Student: The target is 50S ribosomal protein L25 from Buchnera aphidicola: MITINASKRNFCGTKNSRKLRLKNYFPSIIYGKKKSSILIQLKQDDILNLFNKNTLTNANFLIIIEDIQINVKLKEIQKHPFKNKFIHIDFVRI

The starting nanobody, numbered sequentially along its chain, is: QVQLVESGGGLAKPGGSLRLSCVATGTIRKNALLGWYRQAPGKDRELVAEIYGDRYIQYADSVKGRFTISRDDAKNAVYLQMSDLKSEDTAVYYCNIAWNDFDDDGVDFYNYWGQGTRVTVSS

Folding the sequences together gives this model.
């Protein structure tokens, strides 16, 4: 089981929450299983290290958002064509 | 600054149809998470339908097969086509648009709600 720590920036209520910028993060999403989709943010270095150490084809992941744990599989990866950095990752719930 | 304007609500009879529209004052991002939520009197707001880019569409079980969400990026609009309406569909319907804004340095998160449009289904 491969574990990923993720950030979810949200704010309850009607207040305009201007988000603090998350440095060296990139966007990601968790969807599927008839539950509301979750927009999350992932650290570049964390995911780069995982991909350098693992073969991730068909891997299952445990995504941890504070106290919430979600079992997912990799659905789609978008990497920068010229830089060693991710642009976006889709995960699907299992 | 993005503002959302919902329209298309009103009174319908059971079995009837309505089409909700949500128009944004700014460009809807291709990777935006677009959704319709509803809140019935005395209940919590619940997801009705959502669409993420061109990759994912989801519906609440209670509306699957009856409602269709769509987007028109040229018009900066999100729609909810509601068919075979039931009294249980009576609620205020809210449009939601959220996205991550990504560049070389990092990510910001944005989340906007409309003011709601009322749908009433009664005999």
């Amino acid at each position: 089981m491969i574990t990923i720590n993720a950030s979810k920036r949200n704010f309850c209520g009607t207040k305009n929450s201007r988000k603090l910028r998350l440095k060296n993060y990139f966007p990601s999403i968790i969807y599927g299983k008839k539950k509301s989709s979750i927009l999350i943010q992932l650290k570049q270095d964390d995911i780069l290290n995982l991909f350098n150490k693992n073969t991730l084809t068909n891997a299952n992941f445990l995504i941890i958002i504070e106290d919430i744990q979600i079992n997912v599989k990799l659905k789609e990866i978008q990497k920068h064509p010229f830089k060693n950095k991710f642009i976006h990752i889709d995960f699907v719930r299992i | 600054q993005v503002q959302l304007v919902e329209s298309g609500g009103g009174l319908a009879k059971p079995g009837g149809s309505l089409r909700l529209s949500c128009v944004a004052t700014g460009t809807i991002r291709k990777n935006a998470l677009l959704g319709w939520y509803r809140q019935a009197p005395g209940k919590d707001r619940e997801l009705v339908a959502e669409i993420y880019g061109d990759r994912y569409i989801q519906y609440a079980d209670s509306v699957k097969g009856r409602f269709t969400i769509s987007r028109d990026d040229a018009k900066n609009a999100v729609y909810l086509q509601m068919s075979d309406l039931k009294s249980e569909d009576t609620a205020v319907y809210y449009c939601n648009i959220a996205w991550n804004d990504f560049d070389d340095d990092g990510v910001d998160f944005y989340n906007y709600w409309g003011q709601g449009t009322r749908v009433t289904v009664s005999s």

Tutor: All structures and changes in binding here are computed predictions, not laboratory measurements.

Student: What do Q58Y in the nanobody's CDR2 and D105Q in its CDR3 do?

Tutor: This variant is predicted to bind better and becomes the reference, the design to build on and compare with. Q58 hydrogen-bonded to the backbone of target K34 and K35, whereas Y58 lies against K34, K35 and S36, a loop that may suit a broad ring. Q105 gives up the aspartate's salt bridge to target R21 and backbone bond to N24. The pose also shifts, so neither substitution can take the credit alone.

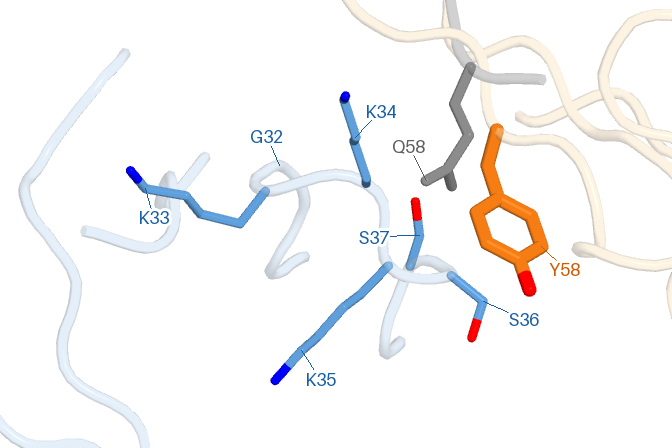
Q58Y beside target K34, K35 and S36, with the old side chain gray, the new one orange and target residues blue. The close-ups each come from a single predicted structure, whose polar contacts are dashed; a bond that most other predictions lack is treated as absent in the text.

Student: What about D104Q in CDR3?

Tutor: Predicted binding is essentially unchanged, so D104 stays. A hydrogen bond to target H80 gives way to packing on F82 and a backbone hydrogen bond with K83, apparently an even trade.

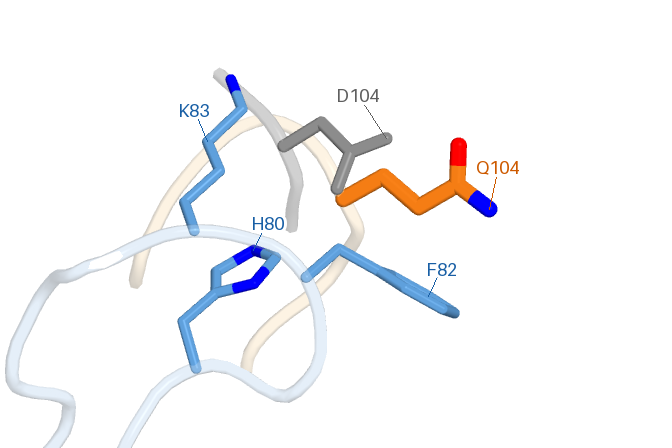
D104Q with target H80, F82 and K83.

Student: And L33A in CDR1?

Tutor: It ranks far worse. The leucine rested on target S37 and L39, and with alanine there is no reliable pose. A methyl group is probably too short to fill that space.

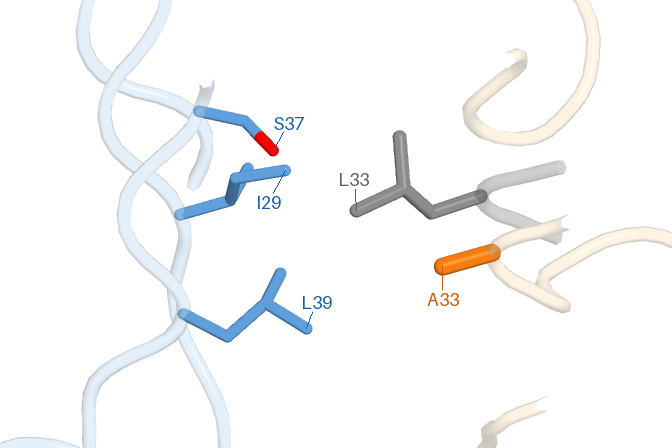
L33A with target I29, S37 and L39.

Student: How does N111Y in CDR3 fare?

Tutor: Predicted binding is improved, making this the reference. Like the asparagine, the tyrosine touches target F11, but it adds a backbone-to-backbone hydrogen bond with R18. Ring against ring may steady the loop, which also picks up contacts with target H80, P81 and K85.

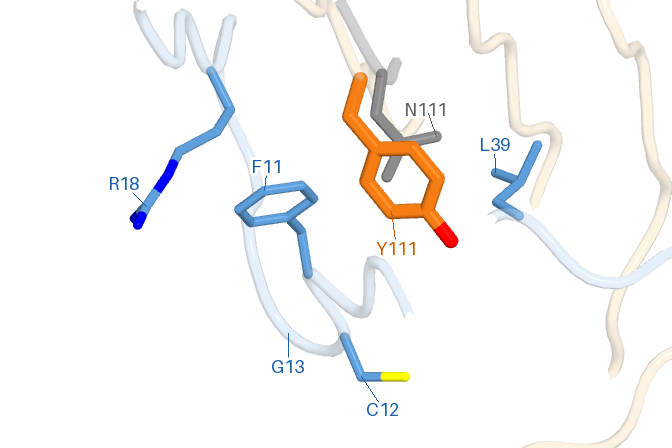
N111Y with target F11, R18 and L39.

Student: Suppose Y52F in CDR2 comes with D103Y in CDR3.

Tutor: The pair ranks better, and both are carried forward. Y52 touched target I29, Y31 and D90, hydrogen-bonding to the last; without the hydroxyl, F52 settles against I29 and H88. Y103 packs on target R21, replacing a salt bridge there and a backbone bond to H80. The binder's N31 also gains contacts with target Q78 and H88. Closer nonpolar packing may be the benefit, but I can't divide it between the two.

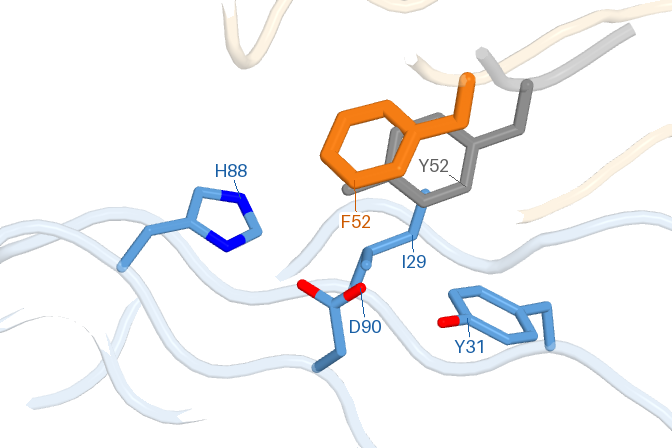
Y52F with target I29, Y31, H88 and D90.

Student: What happens with K30R and N31I in CDR1?

Tutor: Predicted binding is sharply reduced. K30 only grazed the target, and R30 finds no lasting contact. N31 hydrogen-bonded to target Q78 and leaned on H88, while I31 merely brushes I87. Isoleucine's side chain cannot make that bond, a plausible cause, though K30R may contribute.

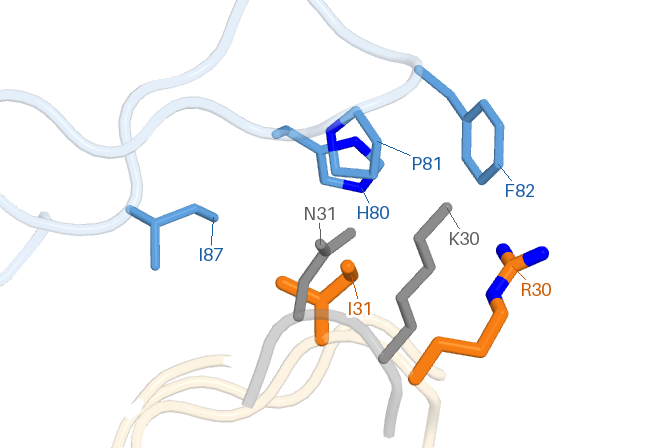
N31I and K30R near target H80, P81, F82 and I87, with the old binder laid onto the new pose.

Student: And N31T in CDR1 with D108W in CDR3?

Tutor: That variant is predicted to bind much worse. T31 keeps the packing on target H88 but loses the bond to Q78. W108 still lies against target K19 and R21, but being neutral, it cannot replace the aspartate's salt bridges to both. Either loss could matter.

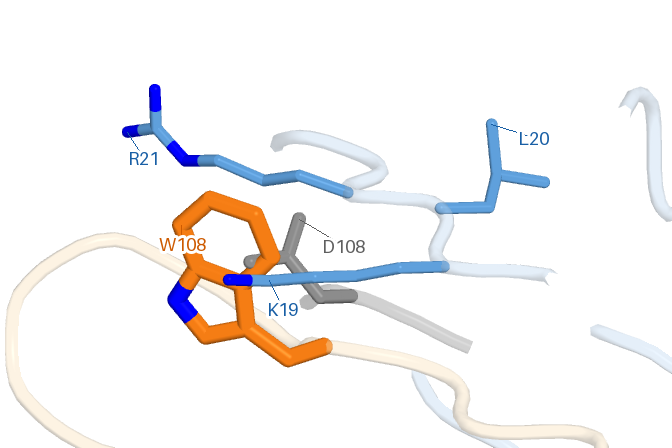
D108W with target K19, L20 and R21.

Student: What comes of R55S in CDR2 plus Y110R in CDR3?

Tutor: They rank far worse. R55 formed salt bridges with target E76 and D90, while the short serine hardly reaches K75. Y110 packed on target K19, whereas R110 puts a positive charge near K15. The variant thus seems to remove attraction at one site and add repulsion at another.

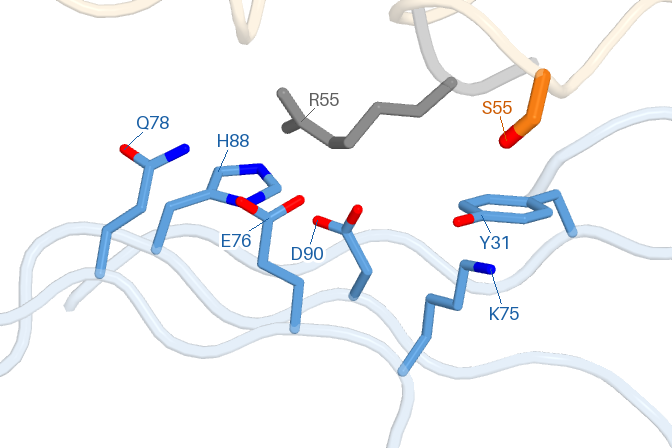
R55S with target K75, E76 and D90.

Student: How about K30Y in CDR1 and Y110M in CDR3?

Tutor: Predicted binding is reduced. Position 30 skims target E76 and Q78 with either side chain, but M110 loses most of the tyrosine's contact with target K19. A flat ring may suit lysine's hydrocarbon stem better, although neither substitution is tested alone.

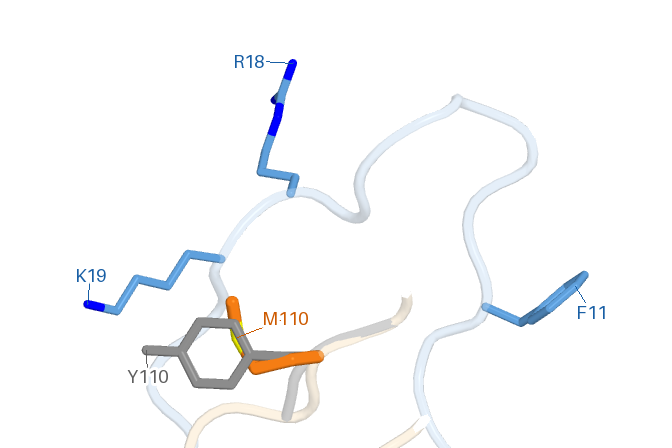
Y110M with target F11, R18 and K19.

Student: What does Y111N, back to the original CDR3 residue, do?

Tutor: It is predicted to bind far worse. Y111 had its packing on target F11 and its backbone bond with R18; the variant has no dependable pose. Earlier designs did find a pose with asparagine here, so the current reference seems to rely more on the ring.

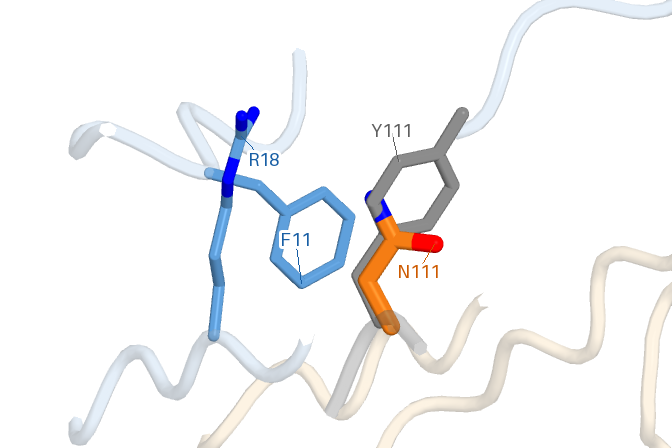
Y111N with target F11 and R18, the variant laid onto the earlier design's pose.

Student: And L33Q in CDR1 together with Q105T in CDR3?

Tutor: Predicted binding is greatly reduced. In the reference, L33 touches target L39 and Q105 pairs its backbone with target N24. The variant cannot be placed with confidence, so its contacts explain nothing. A polar amide may be a poor partner for L39, but the threonine could also be responsible.

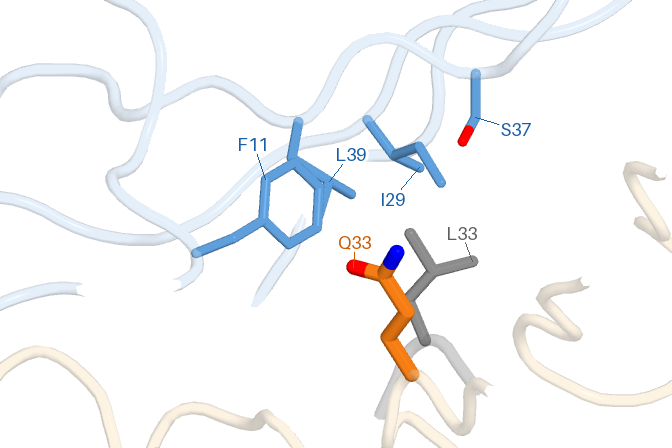
L33Q with target I29, S37 and L39.

Student: What about D108N in CDR3?

Tutor: It ranks far worse. D108 bridged target K19 and R21, and with asparagine no convincing pose emerges. The two side chains are nearly the same shape, so the negative charge is probably what counts, which also fits the tryptophan variant.

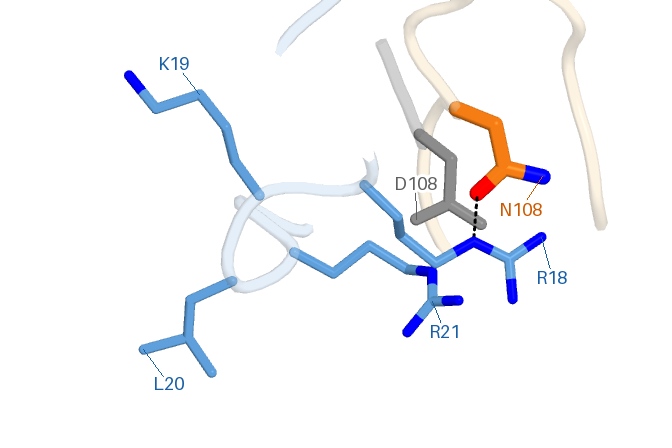
D108N with target K19 and R21.

Student: How do R55P in CDR2 and Y111D in CDR3 turn out?

Tutor: The combination is predicted to bind much worse, and its pose is uncertain. Proline cannot supply arginine's salt bridges to target E76 and D90, and it restricts the backbone. Aspartate offers a charge where target F11 had a ring to lie against. Either might be enough.

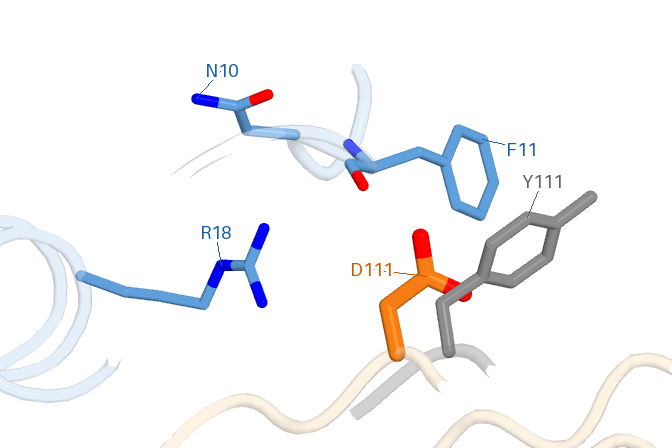
Y111D with target N10, F11 and R18.

Student: Take F109I and Y111F, both in CDR3.

Tutor: Predicted binding is strongly reduced. F109 nestled among target R9, F11, L20, L22, F26, P27 and Q41, and bonded to the backbone of L20. The smaller, branched I109 retains only R9 and L22. F111 still meets target F11 but loses the backbone bond with R18. I suspect an underfilled pocket, though the missing hydroxyl may matter too.

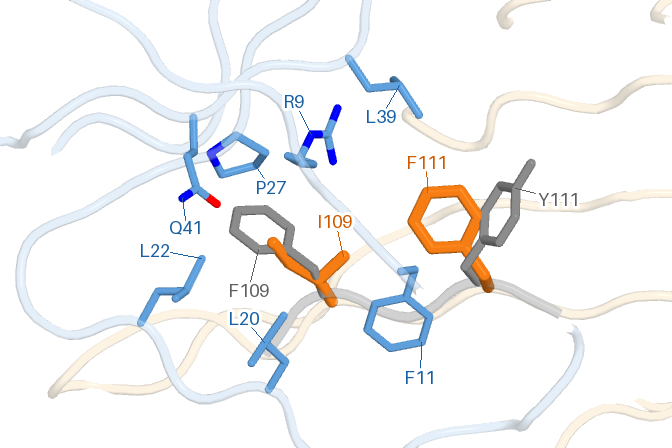
F109I and Y111F with target R9, F11, L20, L22, P27 and Q41.

Student: What of R55Y in CDR2 with Y110T in CDR3?

Tutor: This ranks far worse. Y55 packs on target Y31 instead of pairing with E76 and D90, T110 lets go of target K19, and the pose moves. The new aromatic contact apparently cannot make up for the combined losses.

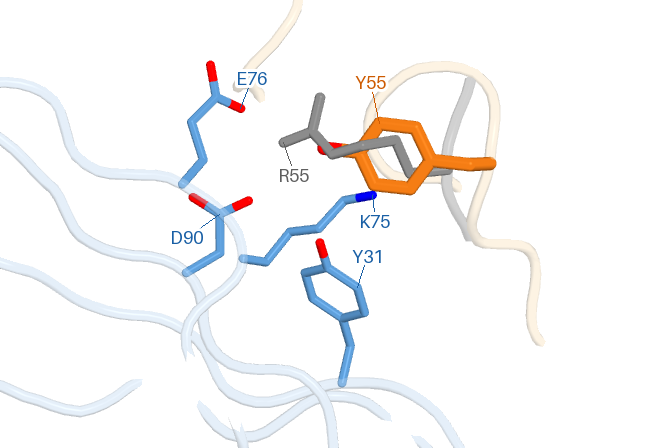
R55Y near target Y31, E76 and D90, with the old binder laid onto the new pose.

Student: And F52L in CDR2?

Tutor: It is predicted to bind far worse. F52 sat against target I29 and H88, and leucine yields no trustworthy pose. Both tyrosine and phenylalanine supported an interface, so this site likely needs a flat ring and not just a hydrophobic group.

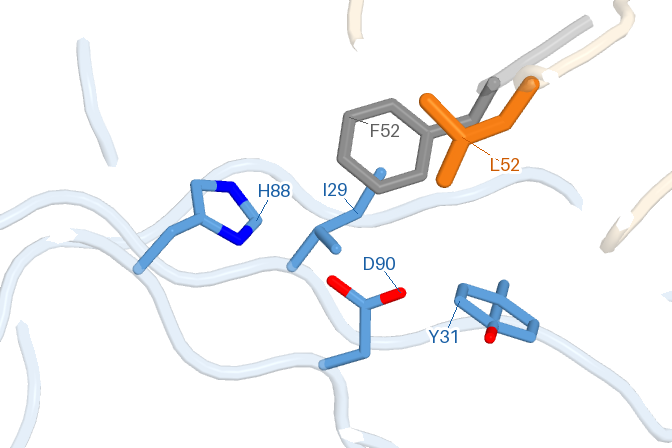
F52L with target I29, Y31 and H88.

Student: What do Y103Q and F109W in CDR3 do?

Tutor: Predicted binding is heavily reduced. Q103 loses the tyrosine's packing on target R21. W109 gains a hydrogen bond to target Q41 but no longer touches L20, L22 or F26, and the binder's Y111 and W113 lose their backbone bonds with target R18 and N16. The larger ring may push this stretch out of place, though its effect isn't separated from that of Y103Q.

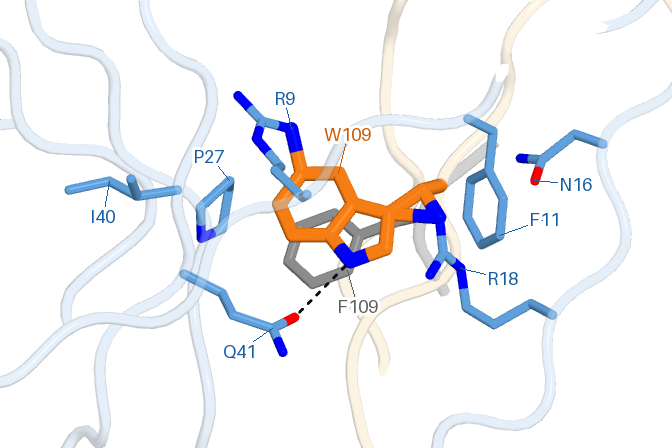
F109W with target R9, F11, P27 and Q41.

Student: Which design comes out best overall?

Tutor: The one carrying Q58Y, D105Q, N111Y, Y52F and D103Y. It is predicted to bind far better than the start, with a confidently modelled interface. Its sequence is: QVQLVESGGGLAKPGGSLRLSCVATGTIRKNALLGWYRQAPGKDRELVAEIFGDRYIYYADSVKGRFTISRDDAKNAVYLQMSDLKSEDTAVYYCNIAWNDFYDQGVDFYYYWGQGTRVTVSS

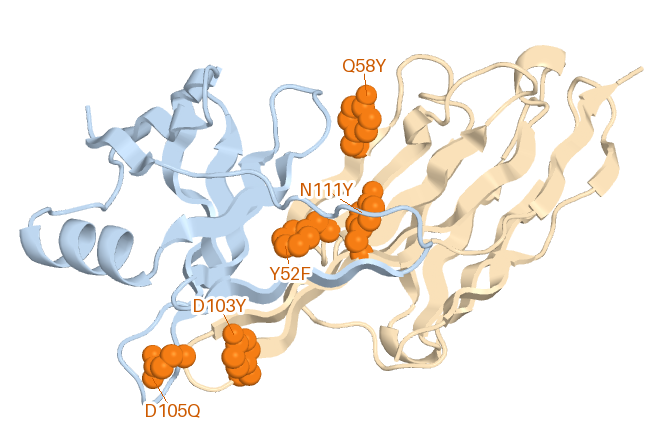
The whole final complex, with the target pale blue, the binder pale orange and side chains that differ from the start as orange spheres.

Student: So what does this target want from a binder?

Tutor: The predictions favor a CDR3 whose backbone pairs with target N16, R18, L20, L22 and N24, and whose rings cover the surface alongside. In the binder, that means phenylalanine at 109 in the pocket around target F11, L20 and F26, tyrosine at 111 against F11, and F102 against F26, P27 and I87. Tyrosines at 103 and 110 lie on target R21 and K19, and a negative charge at 108 bridges those same residues.

From CDR1 and CDR2, they favor leucine at 33 against target L39, an aromatic ring at 52 against I29 and H88, arginine at 55 for E76 and D90, asparagine at 31 for Q78, and tyrosine at 58 along K34 to S36. The evidence is clearest for binder positions 33, 52, 108 and 111, each changed alone, while 104 accepts aspartate or glutamine.

The predictions argue against shrinking L33, removing the ring at 52 or 111, and neutralizing D108. Less certainly, because these came in pairs, they disfavor resizing F109, replacing N31 or R55, and putting a positive charge at 110 near target K15.